The target was a protein-tyrosine-phosphatase from Gammaproteobacteria.

Target sequence: MRILMVCLGNICRSPSAEGVLRHKLKQAGLVDKVFVDSAGIGGWHEGDTPDKRAQKVAKNRGYDISGLGARQIQPDDFSSFDVILGMDHNNIKALKQMPQGSAVIDLFLNYAHAERTEMVDPYYGDMQDFDQMFDLLEVGCDAIIQRLKGQL

Starting minibinder sequence: QPNSLRDRIRRILLRIQLKQLKKEHKHIEEEMLELFVAQFKHRIARREAQSGGGPDEAEFDAIDAEFEAGRKELEKRFDSNQKKIQKVRKLLR

This is the structural model for those sequences.
Amino acid sequence: MRILMVCLGNICRSPSAEGVLRHKLKQAGLVDKVFVDSAGIGGWHEGDTPDKRAQKVAKNRGYDISGLGARQIQPDDFSSFDVILGMDHNNIKALKQMPQGSAVIDLFLNYAHAERTEMVDPYYGDMQDFDQMFDLLEVGCDAIIQRLKGQL
Amino acid sequence: QPNSLRDRIRRILLRIQLKQLKKEHKHIEEEMLELFVAQFKHRIARREAQSGGGPDEAEFDAIDAEFEAGRKELEKRFDSNQKKIQKVRKLLR
Repeated sequence: MRILMVCLGNICRSPSAEGVLRHKLKQAGLVDKVFVDSAGIGGWHEGDTPDKRAQKVAKNRGYDISGLGARQIQPDDFSSFDVILGMDHNNIKALKQMPQGSAVIDLFLNYAHAERTEMVDPYYGDMQDFDQMFDLLEVGCDAIIQRLKGQL
Repeated sequence: QPNSLRDRIRRILLRIQLKQLKKEHKHIEEEMLELFVAQFKHRIARREAQSGGGPDEAEFDAIDAEFEAGRKELEKRFDSNQKKIQKVRKLLR
């Protein structure tokens, strides 16, 4: 199983989702069965590490995302990943307008079977917005782990 | 009187401004997504032309320059609007 997390710039939501899910996959003993990565719709942050506010909240919660580098989504991603998860409806709209492959495209929180369907972009918020993002990511990734256990 | 009528009216107007700025920010993001989708399709067309029979490199270079110019303009609007949002949020604290 190969999962790609996607947001606009790949510096806030998607690298944080990648880091949280990767950590929880290790805890569940699933790292040899499930691969997770992240990318952005846009490429203007290519090579950048995640937003420092996201890195700080992640570190305080025991996740290390400081080594991740932003990248733009590529045509081959639509066939090399099984599932591509956008963070909001605008991400899904953009992904579905690109040439399709075998990957299933869904909302992160919808795939996680959570009540909320979008991850709000914390970029122009404060540290409370980043904390709230990680609260939702943790709940969402826990649900994804349970979903994956039912499939594997 | 720290909660004067003038102060309350000013805060109401700031909240309206903040709502309008957040709406404009969402529109800027939608424009960025449309640009990046078009750029993605262009990269595919350029790659396929290198495999055989497409527009020449000068035409692809000109199209790349147009996407870069558009990206820079949207980035400028994004940053300007974000600064306005942060300023209004500070005034509401």

No binding measurements entered this work; every structure and every effect was predicted.

## Variant 1: M32W/I44N

In the starting design, which served as the first template, M32 grazed target W44 and I44 rested against target P75 and P99. Both lay in the binder's first helix. With M32W/I44N made, binding was predicted to be poorer, and the swaps were discarded. The binder could no longer be placed reliably on the target. A polar asparagine may have suited the two nonpolar proline rings badly, although the bulky tryptophan could equally have been responsible.

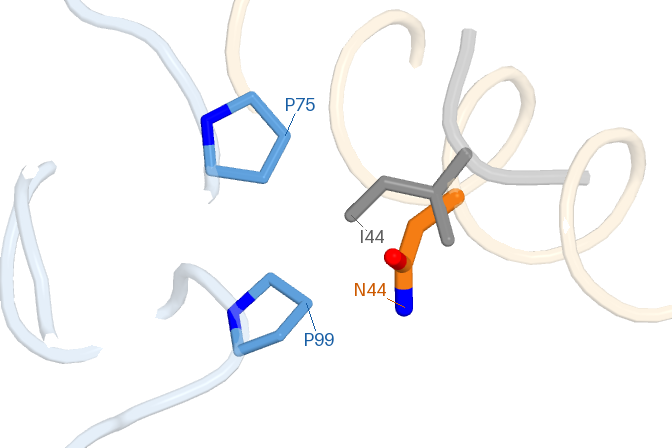
I44N beside target P75 and P99, with the old side chain in gray, the new one in orange and target residues in blue. Throughout, dashed lines are the polar contacts of just the one model drawn; some don't hold up in repeat predictions, and the text doesn't count them.

## Variant 2: R47S/F78V

Binder R47, in the first helix, lightly touched target P75 and D76, while binder F78, in the second, lay against target Y123. In the presence of R47S/F78V, predicted binding appeared essentially unaffected, and the template was retained. Neither smaller residue kept a steady contact. However, binder H25 gained a hydrogen bond to target Y124 and binder I85 settled against the same ring, which may have offset the losses.

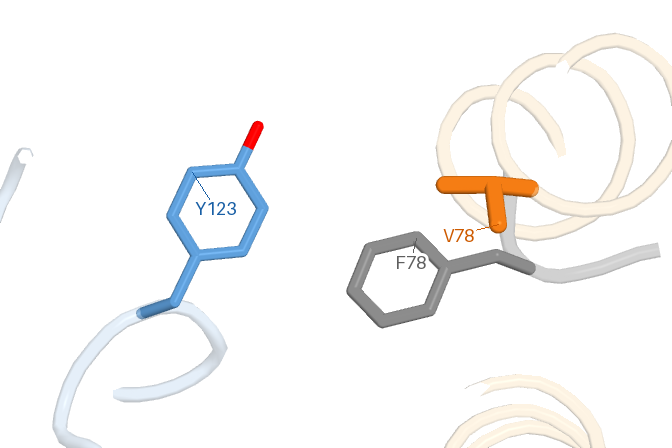
F78V shown with target Y123.

## Variant 3: F36L/V37L

Midway along the first helix, F36 sat among target L8, I41, G42 and W44, and V37 met target A94 and Q97. The F36L/V37L change seemed to hurt predicted binding and was not kept. No dependable binding arrangement emerged. Both swaps preserved hydrophobic character, so shape probably mattered: leucine lacks the broad face of phenylalanine and reaches farther than valine.

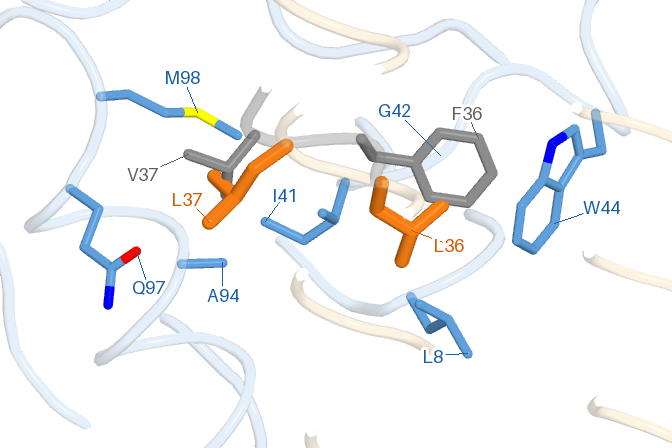
F36L/V37L with target L8, I41, G42, W44, A94, Q97 and M98.

## Variant 4: V37K

This variant altered only V37, the binder's small, branched contact with target A94 and Q97. The binder with V37K was a weaker predicted hit than the template, which remained in place. Its position on the target became uncertain. The loss could be assigned to this one swap, and it suggested that a long, charged side chain was poorly accommodated beside the target helix.

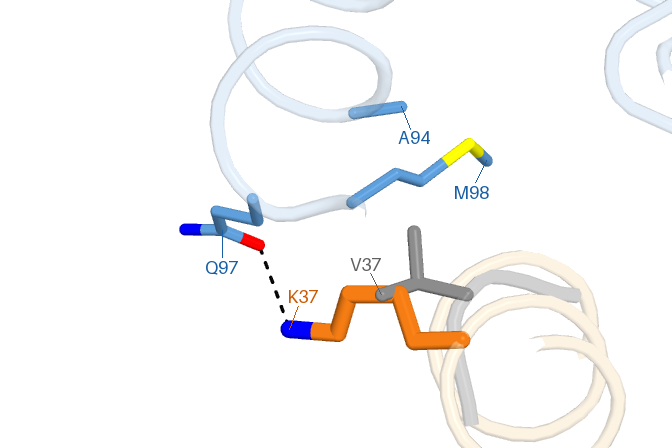
V37K near target A94, Q97 and M98.

## Variant 5: H25Y/K41N

In the first helix, H25 leaned against target Y124, and K41 brushed target Q97 and P99. Per the model, H25Y/K41N probably enhanced recognition of the target, and this variant became the template. Y25 made only slight contact with target D121, as did N41 with target Q97, M98 and P99. These marginal contacts did little to explain the gain, and neither swap could be credited alone.

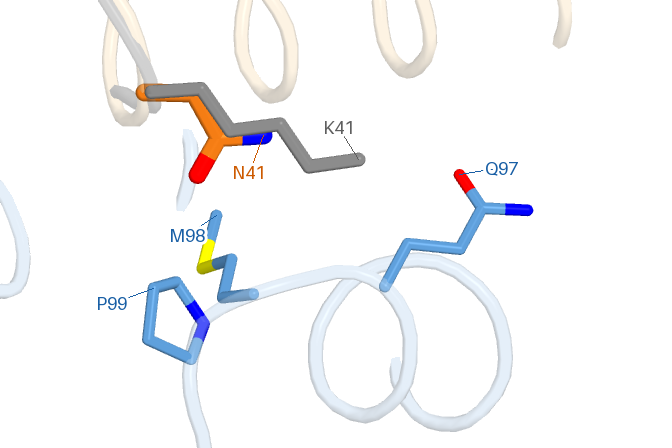
K41N alongside target Q97, M98 and P99.

## Variant 6: L33Y/F40I

Binder L33 nestled against target L8, I41, N90 and A94. Two turns along the helix, F40 covered target I73, Q74, P75, F78, M98 and P99. The L33Y/F40I variant was predicted to lose much of its affinity and was set aside. The model found no convincing way to dock it. Tyrosine may have crowded its site, isoleucine may have left the broad, largely nonpolar patch underfilled, or both.

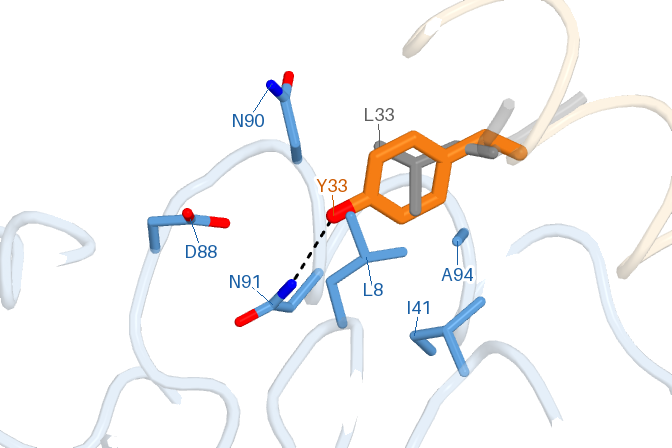
L33Y among target L8, I41, D88, N90, N91 and A94.

## Variant 7: L33S

Here binder L33 alone was replaced, at its site between target L8, I41, N90 and A94. With L33S made, binding was predicted to be better, and the swap was carried forward. Serine gave up the leucine's packing and formed a hydrogen bond to target N90. The site thus seemed to favor a small polar group able to pair with the asparagine amide, despite its hydrophobic neighbors.

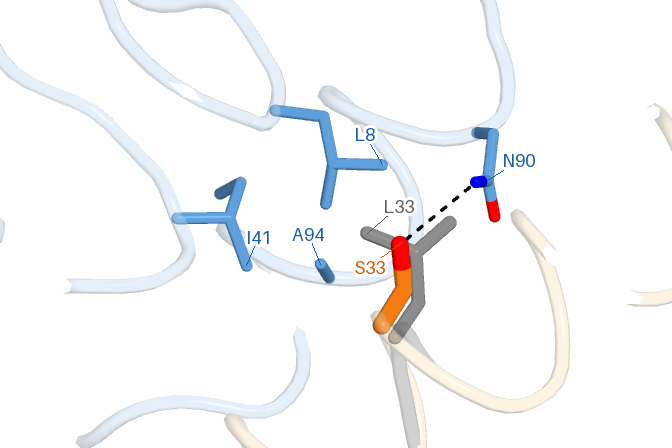
L33S with target L8, I41, N90 and A94.

## Variant 8: E30K/F40M

Binder E30 only skimmed target N90, whereas F40 spanned the patch around target P75 and M98. In the presence of E30K/F40M, predicted binding appeared greatly diminished, and the template stood. K30 brought a positive charge close to target K93. M40 still reached target I73, Q74, P75 and M98, but not F78 or P99. Binder V37 gained contact with target M98, while binder N41 lost a hydrogen bond it had by then formed to the backbone of target Q97. Repulsion and poorer coverage could both have contributed.

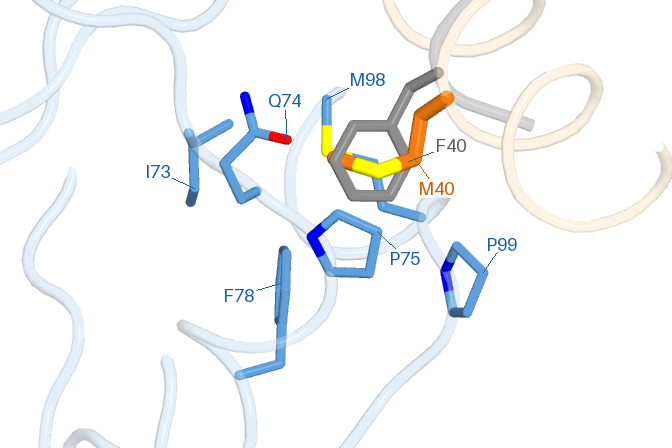
F40M with target I73, Q74, P75, F78, M98 and P99.

## Variant 9: E29D/E30I

In the first helix, E29 touched target L8 and lay near the like charges of target D88 and D121, while E30 glanced off target N90. The E29D/E30I change seemed to do little to predicted binding and was not adopted. The shorter D29 kept the L8 contact, was no longer near D121 and hydrogen-bonded to N90, but remained close to D88. I30 still hardly met N90. Any benefit may have been limited by the remaining repulsion.

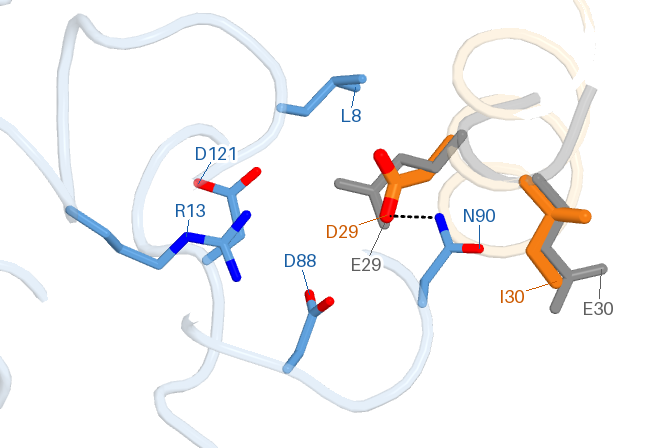
E29D/E30I near target L8, R13, D88, N90 and D121.

## Variant 10: Y25M/Q82W

In the current template, Y25 hydrogen-bonded to target D121 and lay against target Y124, which Q82 also touched from the second helix. The binder with Y25M/Q82W was a comparable predicted hit, so the template was unchanged. M25 kept the Y124 contact without the hydrogen bond, and W82 reached both Y123 and Y124. Elsewhere, binder F40 lost touch with target F78. Added aromatic packing may have balanced these losses.

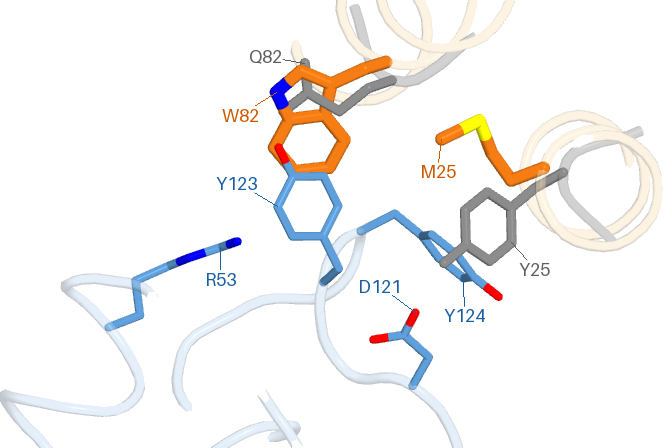
Y25M/Q82W with target R53, D121, Y123 and Y124.

## Variant 11: S33Q/F36N

Binder S33 supplied the hydrogen bond to target N90, and F36 lay against target I41, G42 and W44. Per the model, S33Q/F36N probably impaired recognition severely, and both swaps were dropped. No trustworthy complex was obtained. Glutamine can form hydrogen bonds but may have been too long for the serine's site, while asparagine offered little to the nonpolar surface that the phenyl ring had covered.

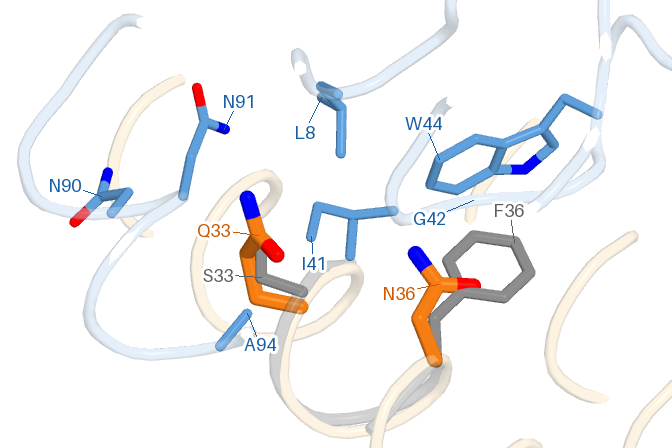
S33Q/F36N among target L8, I41, G42, W44, N90, N91 and A94.

## Variant 12: F78H/Q86R

In the second helix, binder F78 now touched target Y124 and hydrogen-bonded to it through backbone atoms, and Q86 bonded to the backbone of the same tyrosine. The F78H/Q86R variant was predicted to gain affinity and became the template. H78 lay against target Y123, R86 hydrogen-bonded to the Y123 backbone, and binder F36 regained target L8. A better fit to the tyrosine loop may have outweighed the like charge of target R53 near R86, although the swaps were not tested separately.

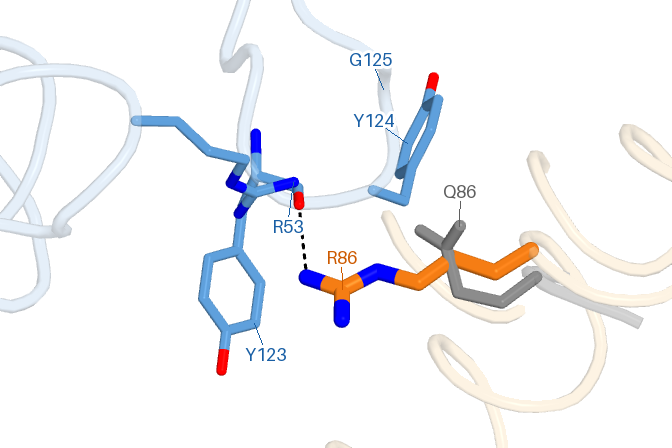
Q86R beside target R53, Y123, Y124 and G125.

## Variant 13: Q82A/R93L

Binder Q82 now rested on target Y123, and R93, at the binder's C-terminus, formed a salt bridge with target D126. With Q82A/R93L made, binding was likely to be better according to the model, and both swaps entered the template. L93 had no lasting contact, but A82 touched both Y123 and Y124, and binder D79 gained a hydrogen bond to Y123. Alanine, which favors helices, may have let the rings approach closely, though its effect was not isolated. The terminal salt bridge appeared dispensable.

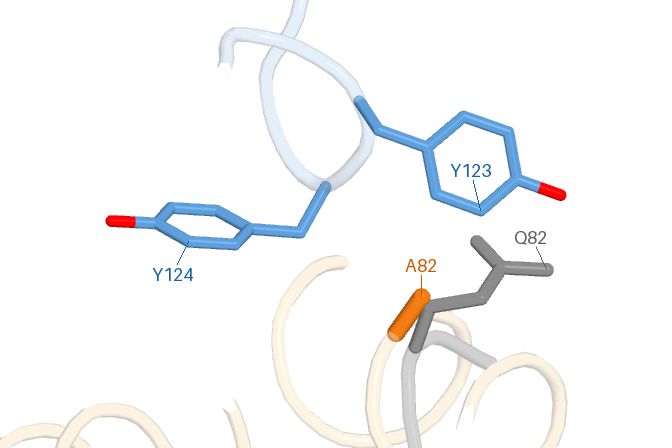
Q82A with target Y123 and Y124.

## Variant 14: F36Y/F40I

Binder F36 contacted target L8, I41, G42 and W44, while F40 contacted target I73, Q74, P75, M98 and P99. In the presence of F36Y/F40I, predicted binding appeared diminished, and the pair was rejected. Y36 preserved the phenylalanine's contacts, but I40 reached only target Q72 and M98, and binder N41 lost its bond to the Q97 backbone. The contacts pointed to position 40, although a cost from the tyrosine hydroxyl could not be excluded.

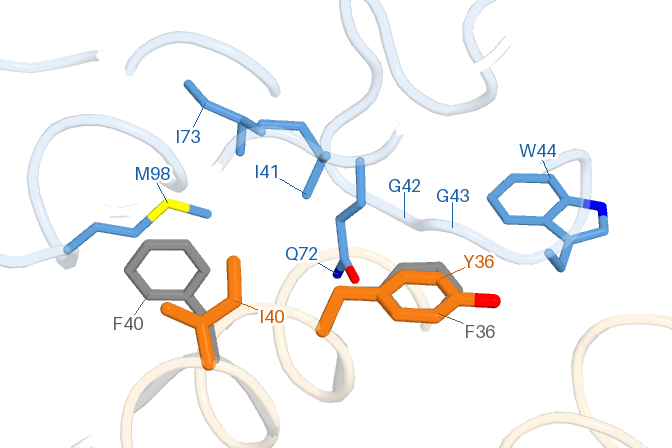
F36Y/F40I with target I41, G42, G43, W44, Q72, I73 and M98.

## Variant 15: F40I/R43I

Binder F40 lay across the target's P75 and M98 patch. Nearby R43, which had hydrogen-bonded to target Q72 in the starting design, no longer had a stable partner. The F40I/R43I change seemed to hurt predicted binding and was not retained. I43 likewise made no steady contact, and I40 again met only Q72 and M98. Binder Q39 gained a hydrogen bond to Q72, but N41 lost its bond to the Q97 backbone. This recurrence suggested that isoleucine could not replace the flat ring.

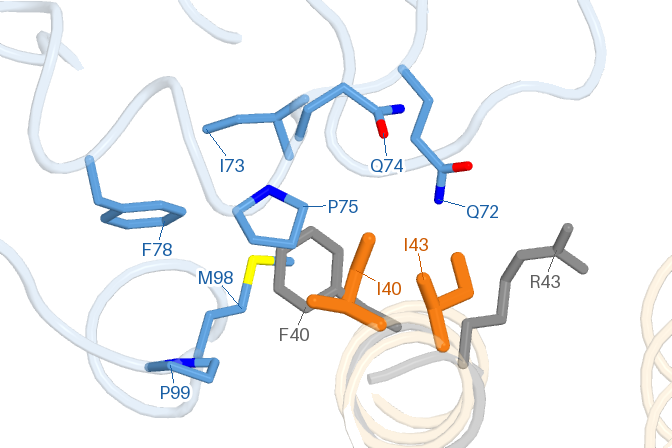
F40I/R43I near target Q72, I73, Q74, P75, F78, M98 and P99.

## Variant 16: Y25E/D79A

Binder Y25 hydrogen-bonded to target D121 and rested against it and Y124, while D79, in the second helix, hydrogen-bonded to target Y123. The binder with Y25E/D79A was a far weaker predicted hit, and the template was kept. Both new residues merely grazed Y124. Binder H78 shifted from Y123 to Y124, K22 lost its contact with Y124, and E29 lost a backbone hydrogen bond to target N90. Removing polar anchors from both helices, while adding an acid near D121, probably loosened the hold on this loop.

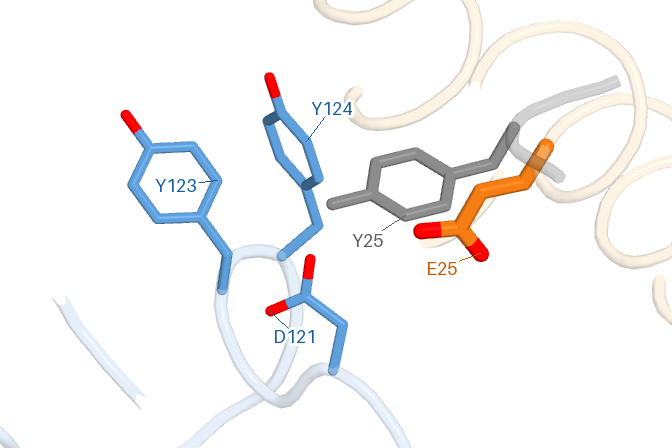
Y25E beside target D121, Y123 and Y124.

## Variant 17: S33D/R71H

Binder S33 hydrogen-bonded to target N90, and R71 reached from the second helix to lie against target W44. Per the model, S33D/R71H probably impaired recognition markedly, and neither swap was kept. D33 touched N90 and A94 without the hydrogen bond, H71 failed to hold W44, and binder E29 lost its backbone bond to N90. New salt bridges from binder E30 and E34 to target K93 did not compensate. A partly buried carboxylate and the loss of arginine against the indole ring were both plausible causes.

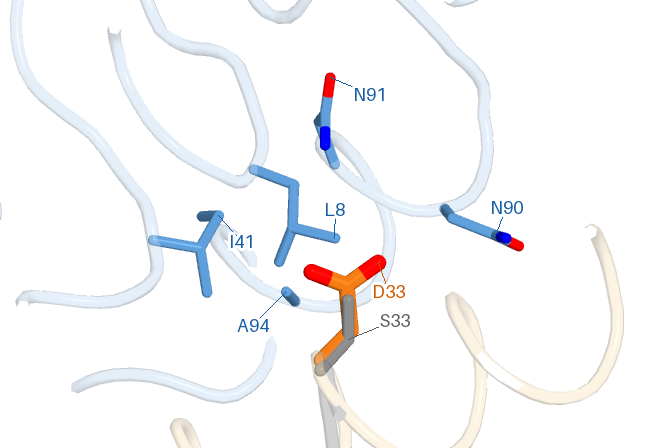
S33D among target L8, I41, N90, N91 and A94.

## The best design and the target's preferences

Variant 13 was the best design overall. It carried H25Y/L33S/K41N/F78H/Q82A/Q86R/R93L and was predicted to bind far better than the starting design, with a confidently modelled interface.

Final sequence: QPNSLRDRIRRILLRIQLKQLKKEYKHIEEEMSELFVAQFNHRIARREAQSGGGPDEAEFDAIDAEFEAGRKELEKRHDSNAKKIRKVRKLLL

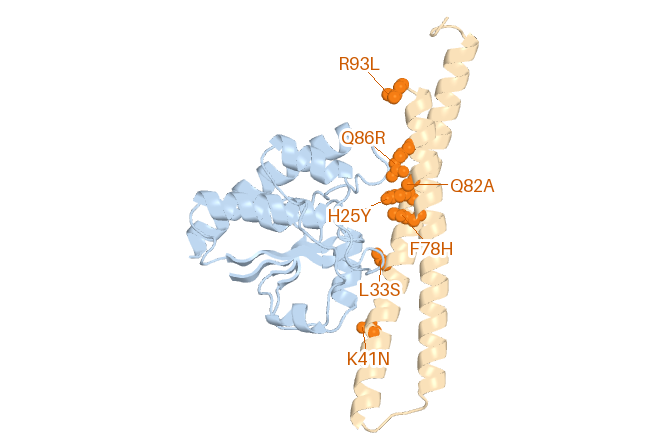
The final complex, with the target in pale blue, the binder in pale orange and side chains that differ from the start as orange spheres.

The predictions favored a nonpolar core along the binder's first helix: F36 against target L8, I41, G42 and W44, V37 against A94 and Q97, and F40 with I44 over the patch around P75 and P99. Beside this core, they favored a small, neutral serine at position 33 to bond with target N90, the only gain traced to a single swap. N41 added a bond to the Q97 backbone.

Around target D121, Y123 and Y124, the favored design combined packing with hydrogen bonds, using binder Y25, H78, D79, A82 and R86. Positions 25, 78 and 82 each tolerated other side chains in paired swaps. Binder R71 against target W44, and a salt bridge from R89 to target D129, also persisted from the start.

The predictions argued most directly against lysine at position 37. On the evidence of paired swaps, they also disfavored replacing F36 or F40, putting larger or charged residues at position 33, making position 44 polar, and introducing a like charge near target K93 or D121.